The target is a DUF1307 domain-containing protein from Bacillota.

Target sequence: MSDLTHQKSKSTEKAPVTVKKTNKVKVIDCKNDSSQQVTFEAKGDKIQKMTQKFTMGFSDLGITEDMNSEQIQSKINSSLDDKYNSIEGVHVSTQLKDKQVEVTLEMDFKTANIDMLIENNLLDKGEAQSDYVSLKKTQNAFKKEGFACITK

Starting minibinder sequence: MSLEERRRKRREILRVLRRMAEELKRNGRISEESRRELGRLLRELFGHSSNEFIKFLASISIQPGFLSFIITLVEAYFDLIDEIEEERER

Co-folded model of the target and the binder:
Amino acid sequence: MSDLTHQKSKSTEKAPVTVKKTNKVKVIDCKNDSSQQVTFEAKGDKIQKMTQKFTMGFSDLGITEDMNSEQIQSKINSSLDDKYNSIEGVHVSTQLKDKQVEVTLEMDFKTANIDMLIENNLLDKGEAQSDYVSLKKTQNAFKKEGFACITK
Amino acid sequence: MSLEERRRKRREILRVLRRMAEELKRNGRISEESRRELGRLLRELFGHSSNEFIKFLASISIQPGFLSFIITLVEAYFDLIDEIEEERER
């Protein structure tokens, strides 16, 4: 008697879900065994932002005097504001932890003037290519200096 | 070591650090001579191995601005120590 007619549903027979490609910023973290960390945010080979962190205990300079944390942080912050935080695309901050100074240096290459970074010795002329900084060249330079890098 | 000797050696350390920054800017690397001189000064002033600080500075040879940044930090710290030591000697 009546055969089961083919019921066409609105479903597609294609593979599940077409995944949209994203223009994702790639994040690379590099660390060495001297408590330094550098992070690159990049699209392809173009670094968009570079963040470097390190801690410096004043015992690293062989000084063992008792430290007044507020005096040290105030003195350092004033010096950094005068020299670095006035530069567009550059932000430097410090935070005192357990008699160590944690320093963060950020360079935003989307807003910074590359020539100004070179003039202020924040960027090597050999690493800049016209109007961008190469991830491959920069990452390789850090690896040569003993940094281990992981793509996140 | 006297107060004046300590101050003189701190000034010498800053001078060597500034020279290293110029070497990095000019030549793309820090000379072994400057690294050795810094190591000697740190050992003479502090009596400790400076290996960790020298290793730290070597890691910034690829970023000349980072060395200038470190010099700013060290200078600010040395100025503060000079003030503390002078007050204690009064």

All structures and outcomes here are predicted and scored by computer, with nothing measured at the bench.

## Trial 1: Phe69Ile

Q: What does Phe69Ile do in the binder's fourth helix?

A: The modelled interaction gets stronger, and this variant becomes the parent sequence. Isoleucine keeps the ring's contacts with target Phe54, Tyr84 and Val92, trades Leu80 and Val103 for Leu105, and loses a backbone hydrogen bond to Tyr84. This hydrophobic patch may accommodate a compact, branched side chain more easily than a ring.

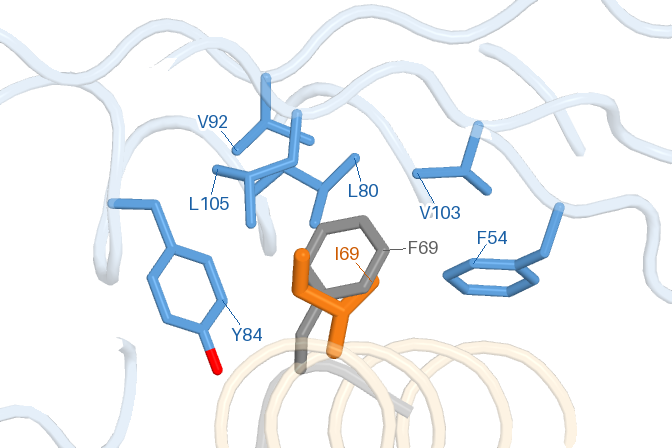
Phe69Ile, with the old side chain gray, the new one orange, and target residues including Phe54, Tyr84 and Val92 blue. Here and below, any dashes link polar atoms that lie close in one sampled model; the text counts only contacts that most of the models share.

## Trial 2: Ile69Val

Q: What if Ile69Val shortens that side chain?

A: Predicted affinity is about the same, and Ile69 stays. Valine still meets target Phe54 and Tyr84 but falls short of Val92 and Leu105, suggesting that those outer contacts are dispensable.

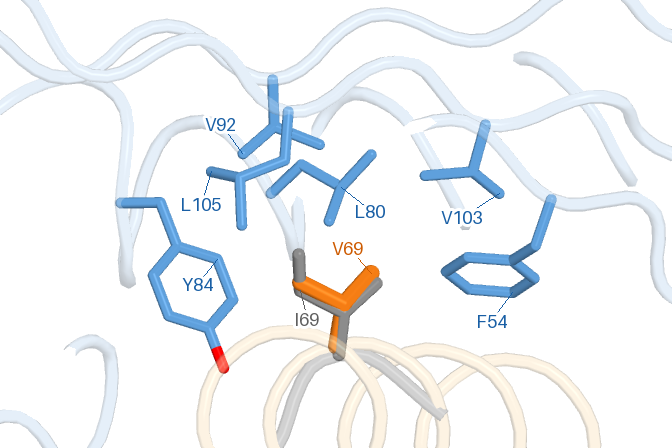
Ile69Val among target Phe54, Tyr84, Val92 and Leu105.

## Trial 3: Ser49Lys

Q: Does Ser49Lys, in a binder loop, make a difference?

A: The score hardly moves, so serine remains. Serine only grazes target Asp60 and Gly62, and lysine only grazes Asp60. Despite the opposite charges, no salt bridge appears.

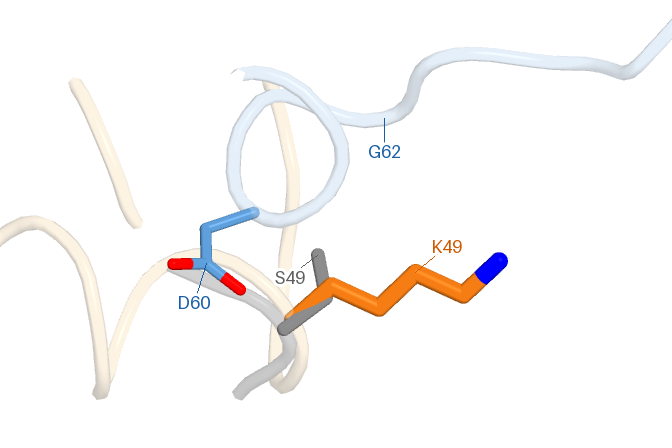
Ser49Lys near target Asp60 and Gly62.

## Trial 4: Ile69Tyr

Q: How does the binder fare with Ile69Tyr?

A: The variant is inferior by the score and is set aside. Tyrosine touches the same target residues as isoleucine: Phe54, Tyr84, Val92 and Leu105. These contacts alone do not explain the loss, but both aromatic residues trail isoleucine here, which points to bulk or shape.

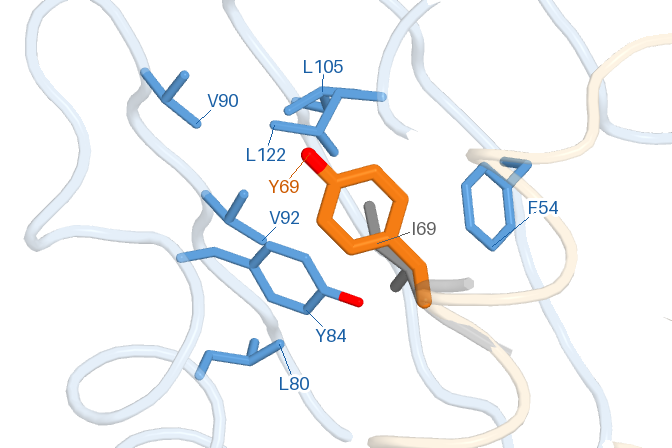
Ile69Tyr among target Phe54, Tyr84, Val92 and Leu105.

## Trial 5: Phe56Asp

Q: What happens when Phe56Asp puts a charge in the binder's third helix?

A: The modelled interaction is essentially unchanged, and Phe56 stays. Packing against target Phe54 and Met56 gives way to a hydrogen bond with the backbone of target Gly57. The polar contact may offset the lost packing, or the ring may contribute little.

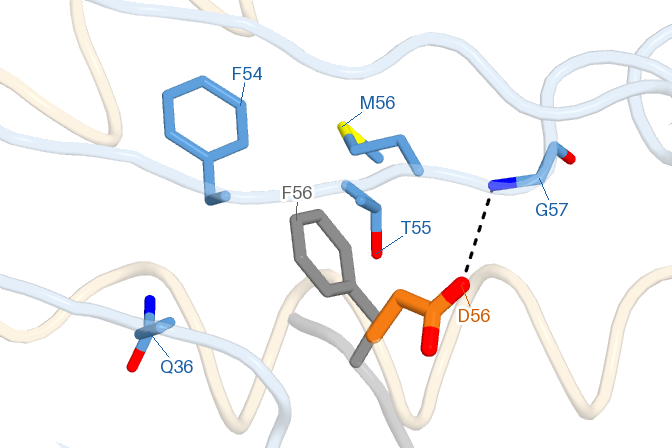
Phe56Asp beside target Phe54, Met56 and Gly57.

## Trial 6: Phe66Val

Q: What follows from Phe66Val, early in the binder's fourth helix?

A: Predicted affinity is higher, and the mutation joins the parent sequence. Phenylalanine lies against target Gln36, Gln52 and Phe54, whereas valine keeps just Phe54. Binder Ser61 also gains a hydrogen bond to target Glu145. Perhaps valine preserves the useful hydrophobic contact without pressing a ring against polar glutamines.

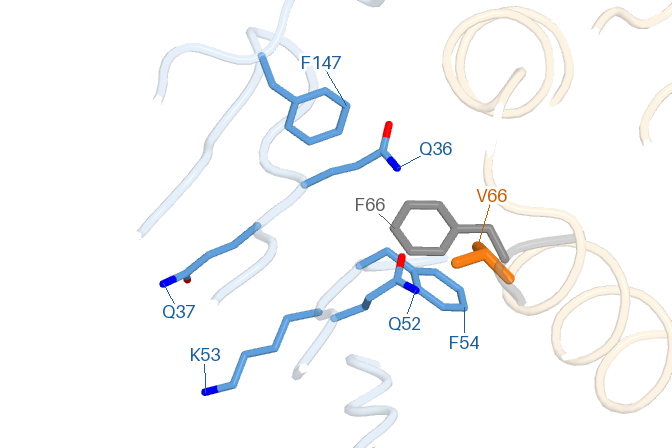
Phe66Val beside target Gln36, Gln52 and Phe54.

## Trial 7: Ala21Gln

Q: Does Ala21Gln, in the binder's first helix, matter?

A: It is computed to be favorable and is carried forward. Alanine has no lasting contact with the target, while the longer glutamine reaches target Asn121, a plausible polar partner for its amide. Binder Ser68 also gains a hydrogen bond to that asparagine's backbone, so the benefit may be partly indirect.

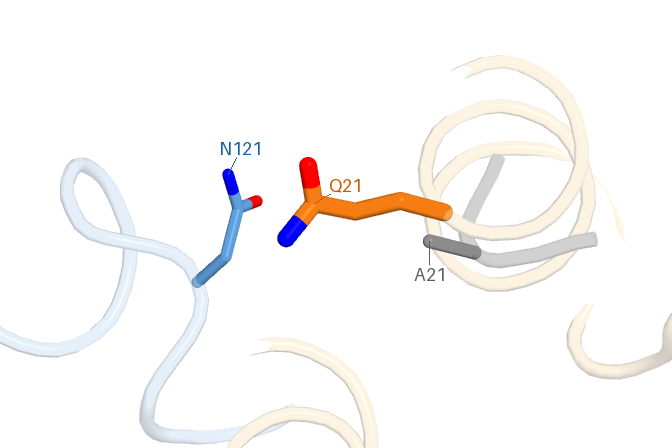
Ala21Gln next to target Asn121.

## Trial 8: Ile62Pro

Q: What does Ile62Pro do in the loop before the binder's fourth helix?

A: The score stays about level, and isoleucine is retained. Ile62 has no consistent partner in the parent sequence, while proline rests against target Ala141, Phe142 and Glu145. Losses elsewhere, including binder Phe53 against target Leu61, may cancel this added packing.

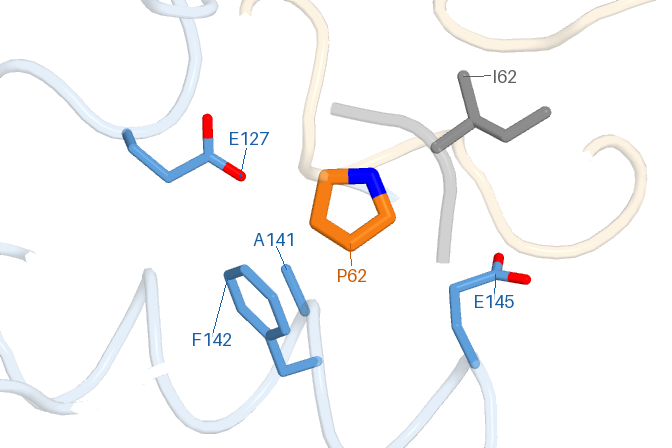
Ile62Pro near target Ala141, Phe142 and Glu145, with the old binder laid onto the new pose.

## Trial 9: Leu73Trp

Q: How does Leu73Trp play out in the binder's fourth helix?

A: The modelled interaction gets weaker, so leucine stays. Leucine nestles among target Met56, Phe58, Ile76 and Leu80. Tryptophan keeps only Ile76 of these and reaches Leu61, Ile63, Ile72, Thr94 and Val101. The large indole probably cannot occupy leucine's place, and its new contacts do not seem to compensate.

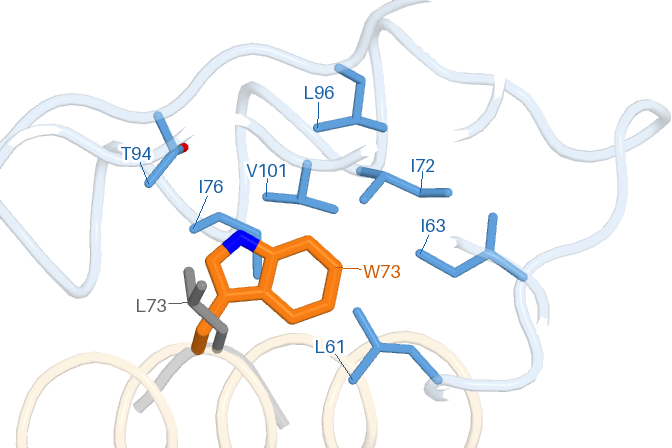
Leu73Trp among target Leu61, Ile63, Ile72, Ile76 and Val101.

## Trial 10: Tyr77Ala

Q: What about Tyr77Ala, one turn along the same helix?

A: This variant is superior by the score and becomes the parent sequence. Tyrosine contacts target Phe58, Leu61, Ile63 and Met67 and hydrogen-bonds to the backbone of Leu61, Gly62 and Ile63. Alanine keeps only the packing with Leu61 and Ile63. Meanwhile, binder His48 gains a hydrogen bond to the backbone of target Ser59, and binder Ser50 gains one to target Asp60. Removing the ring may let the binder settle better against this region.

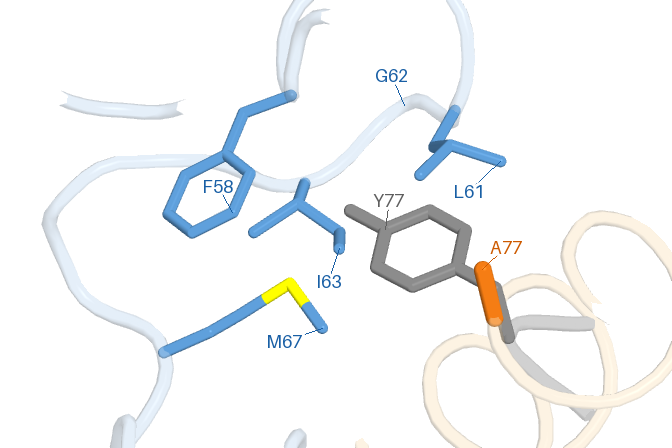
Tyr77Ala beside target Phe58, Leu61, Gly62, Ile63 and Met67.

## Trial 11: Ala77Leu

Q: How does that position respond to Ala77Leu?

A: Predicted affinity holds steady, and alanine remains. Leucine keeps target Leu61 and Ile63 and adds Ile76, but binder Ala76 loses its own contact with that isoleucine. There seems to be room for a medium aliphatic side chain, though no need for one.

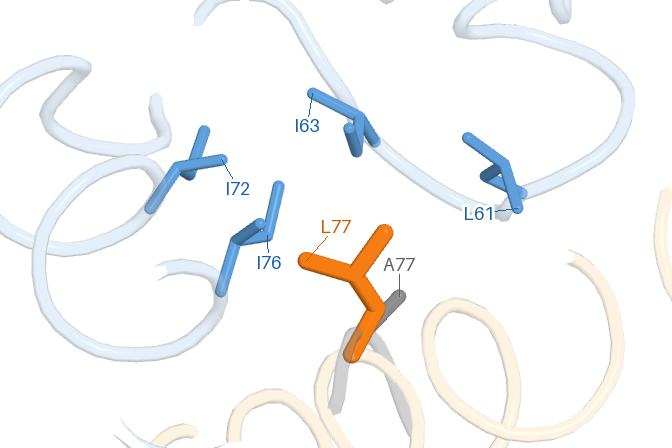
Ala77Leu beside target Leu61, Ile63 and Ile76.

## Trial 12: Ala77Phe

Q: And how does it respond to Ala77Phe?

A: The mutation is computed to be unfavorable and is dropped. The ring adds target Ile72, Ile76 and Val101 to alanine's partners, while binder Ser50 loses its hydrogen bond to target Asp60. Both phenylalanine and tyrosine trail alanine, so aromatic bulk is a likelier problem than tyrosine's hydroxyl.

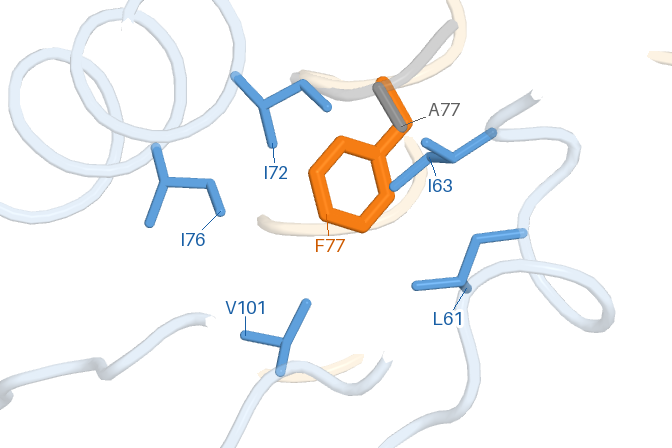
Ala77Phe among target Leu61, Ile63, Ile72, Ile76 and Val101.

## Trial 13: Gln63Leu

Q: What if Gln63Leu makes a binder loop more hydrophobic?

A: The computed effect is neutral, and glutamine stays. Both side chains touch target Phe142, but leucine replaces a hydrogen bond to target Gln52 with packing against Gln52 and Val38. The exchange appears roughly even.

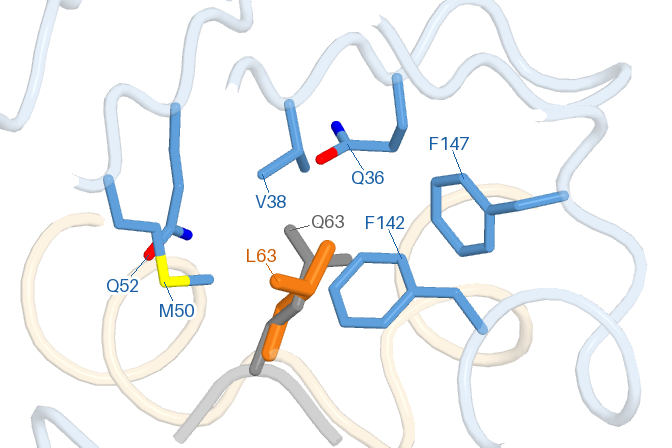
Gln63Leu near target Val38, Gln52 and Phe142.

## Trial 14: Arg88His

Q: What comes of Arg88His, at the far end of the binder's fourth helix?

A: The modelled interaction is much the same, and arginine is kept. Its salt bridge with target Asp66 disappears, and histidine finds no stable partner. Such a peripheral ion pair may be worth little because water competes for both charges.

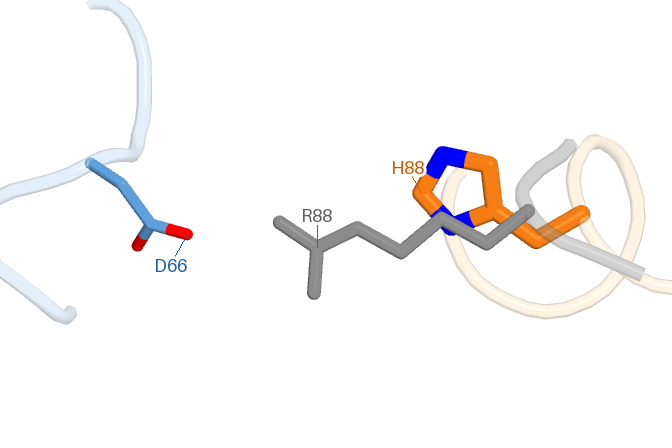
Arg88His near target Asp66.

## Trial 15: Leu73Lys

Q: What is the effect of Leu73Lys, back within that helix?

A: Predicted affinity is far lower, and the parent sequence stands. Lysine keeps leucine's contacts with target Met56 and Ile76 and adds Leu80 and Val103. None can pair with its charge, so the likely cost is stripping water from an ammonium group in hydrophobic surroundings. Binder His48 and Ser50 also lose their hydrogen bonds to the target.

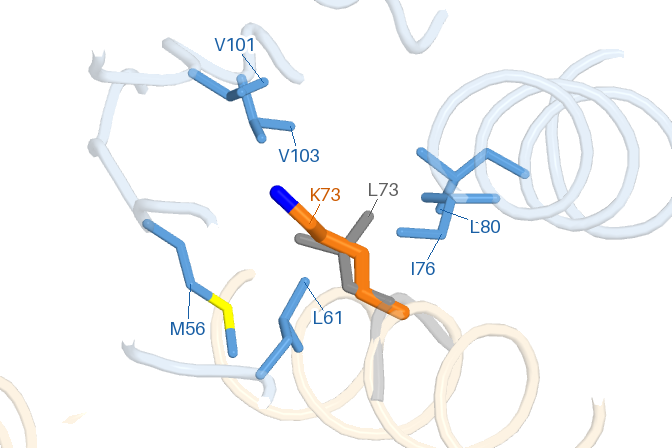
Leu73Lys among target Met56, Ile76, Leu80 and Val103.

## Trial 16: Lys25Arg

Q: Does Lys25Arg, in the binder's first helix, change anything?

A: The variants are comparable by the score, so lysine stays. Either side chain merely brushes target Asn121, and the positive charge is conserved.

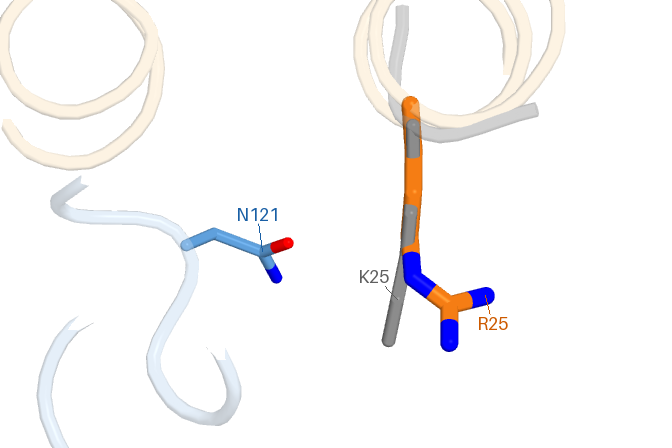
Lys25Arg near target Asn121.

## What the predictions favor

The best design carries Ala21Gln + Phe66Val + Phe69Ile + Tyr77Ala. It is far superior to the start by the score, and its interface is predicted with confidence.

Final sequence: MSLEERRRKRREILRVLRRMQEELKRNGRISEESRRELGRLLRELFGHSSNEFIKFLASISIQPGVLSIIITLVEAAFDLIDEIEEERER

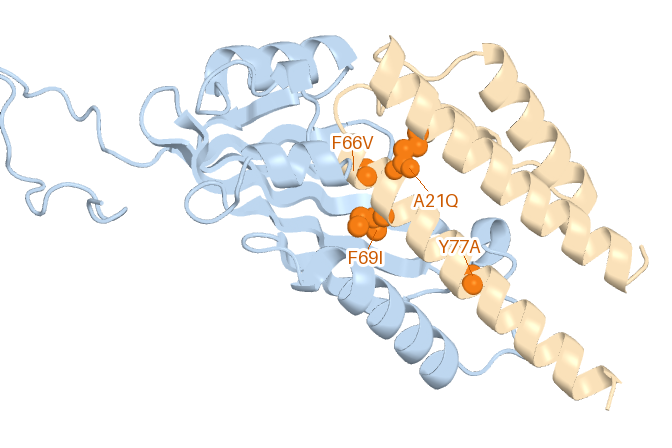
The final complex, with the target pale blue, the binder pale orange, and side chains that differ from the start as orange spheres.

The predictions favor a binder whose fourth helix lays modest aliphatic side chains along the target's hydrophobic surface. That means valine at binder position 66 against target Phe54, isoleucine or valine at 69 against Phe54 and Tyr84, leucine at 73 against Met56 and Ile76, and alanine or leucine at 77 against Leu61 and Ile63.

Around this core, they favor binder Gln21 beside target Asn121, and the best model has hydrogen bonds from binder His48 and Ser50 to target Ser59 and Asp60. Binder positions 25, 49, 56, 62, 63 and 88 tolerate the substitutions tried. The predictions argue against aromatic rings at 66, 69, 73 and 77, even when they touch more of the target, and most strongly against lysine's charge at 73.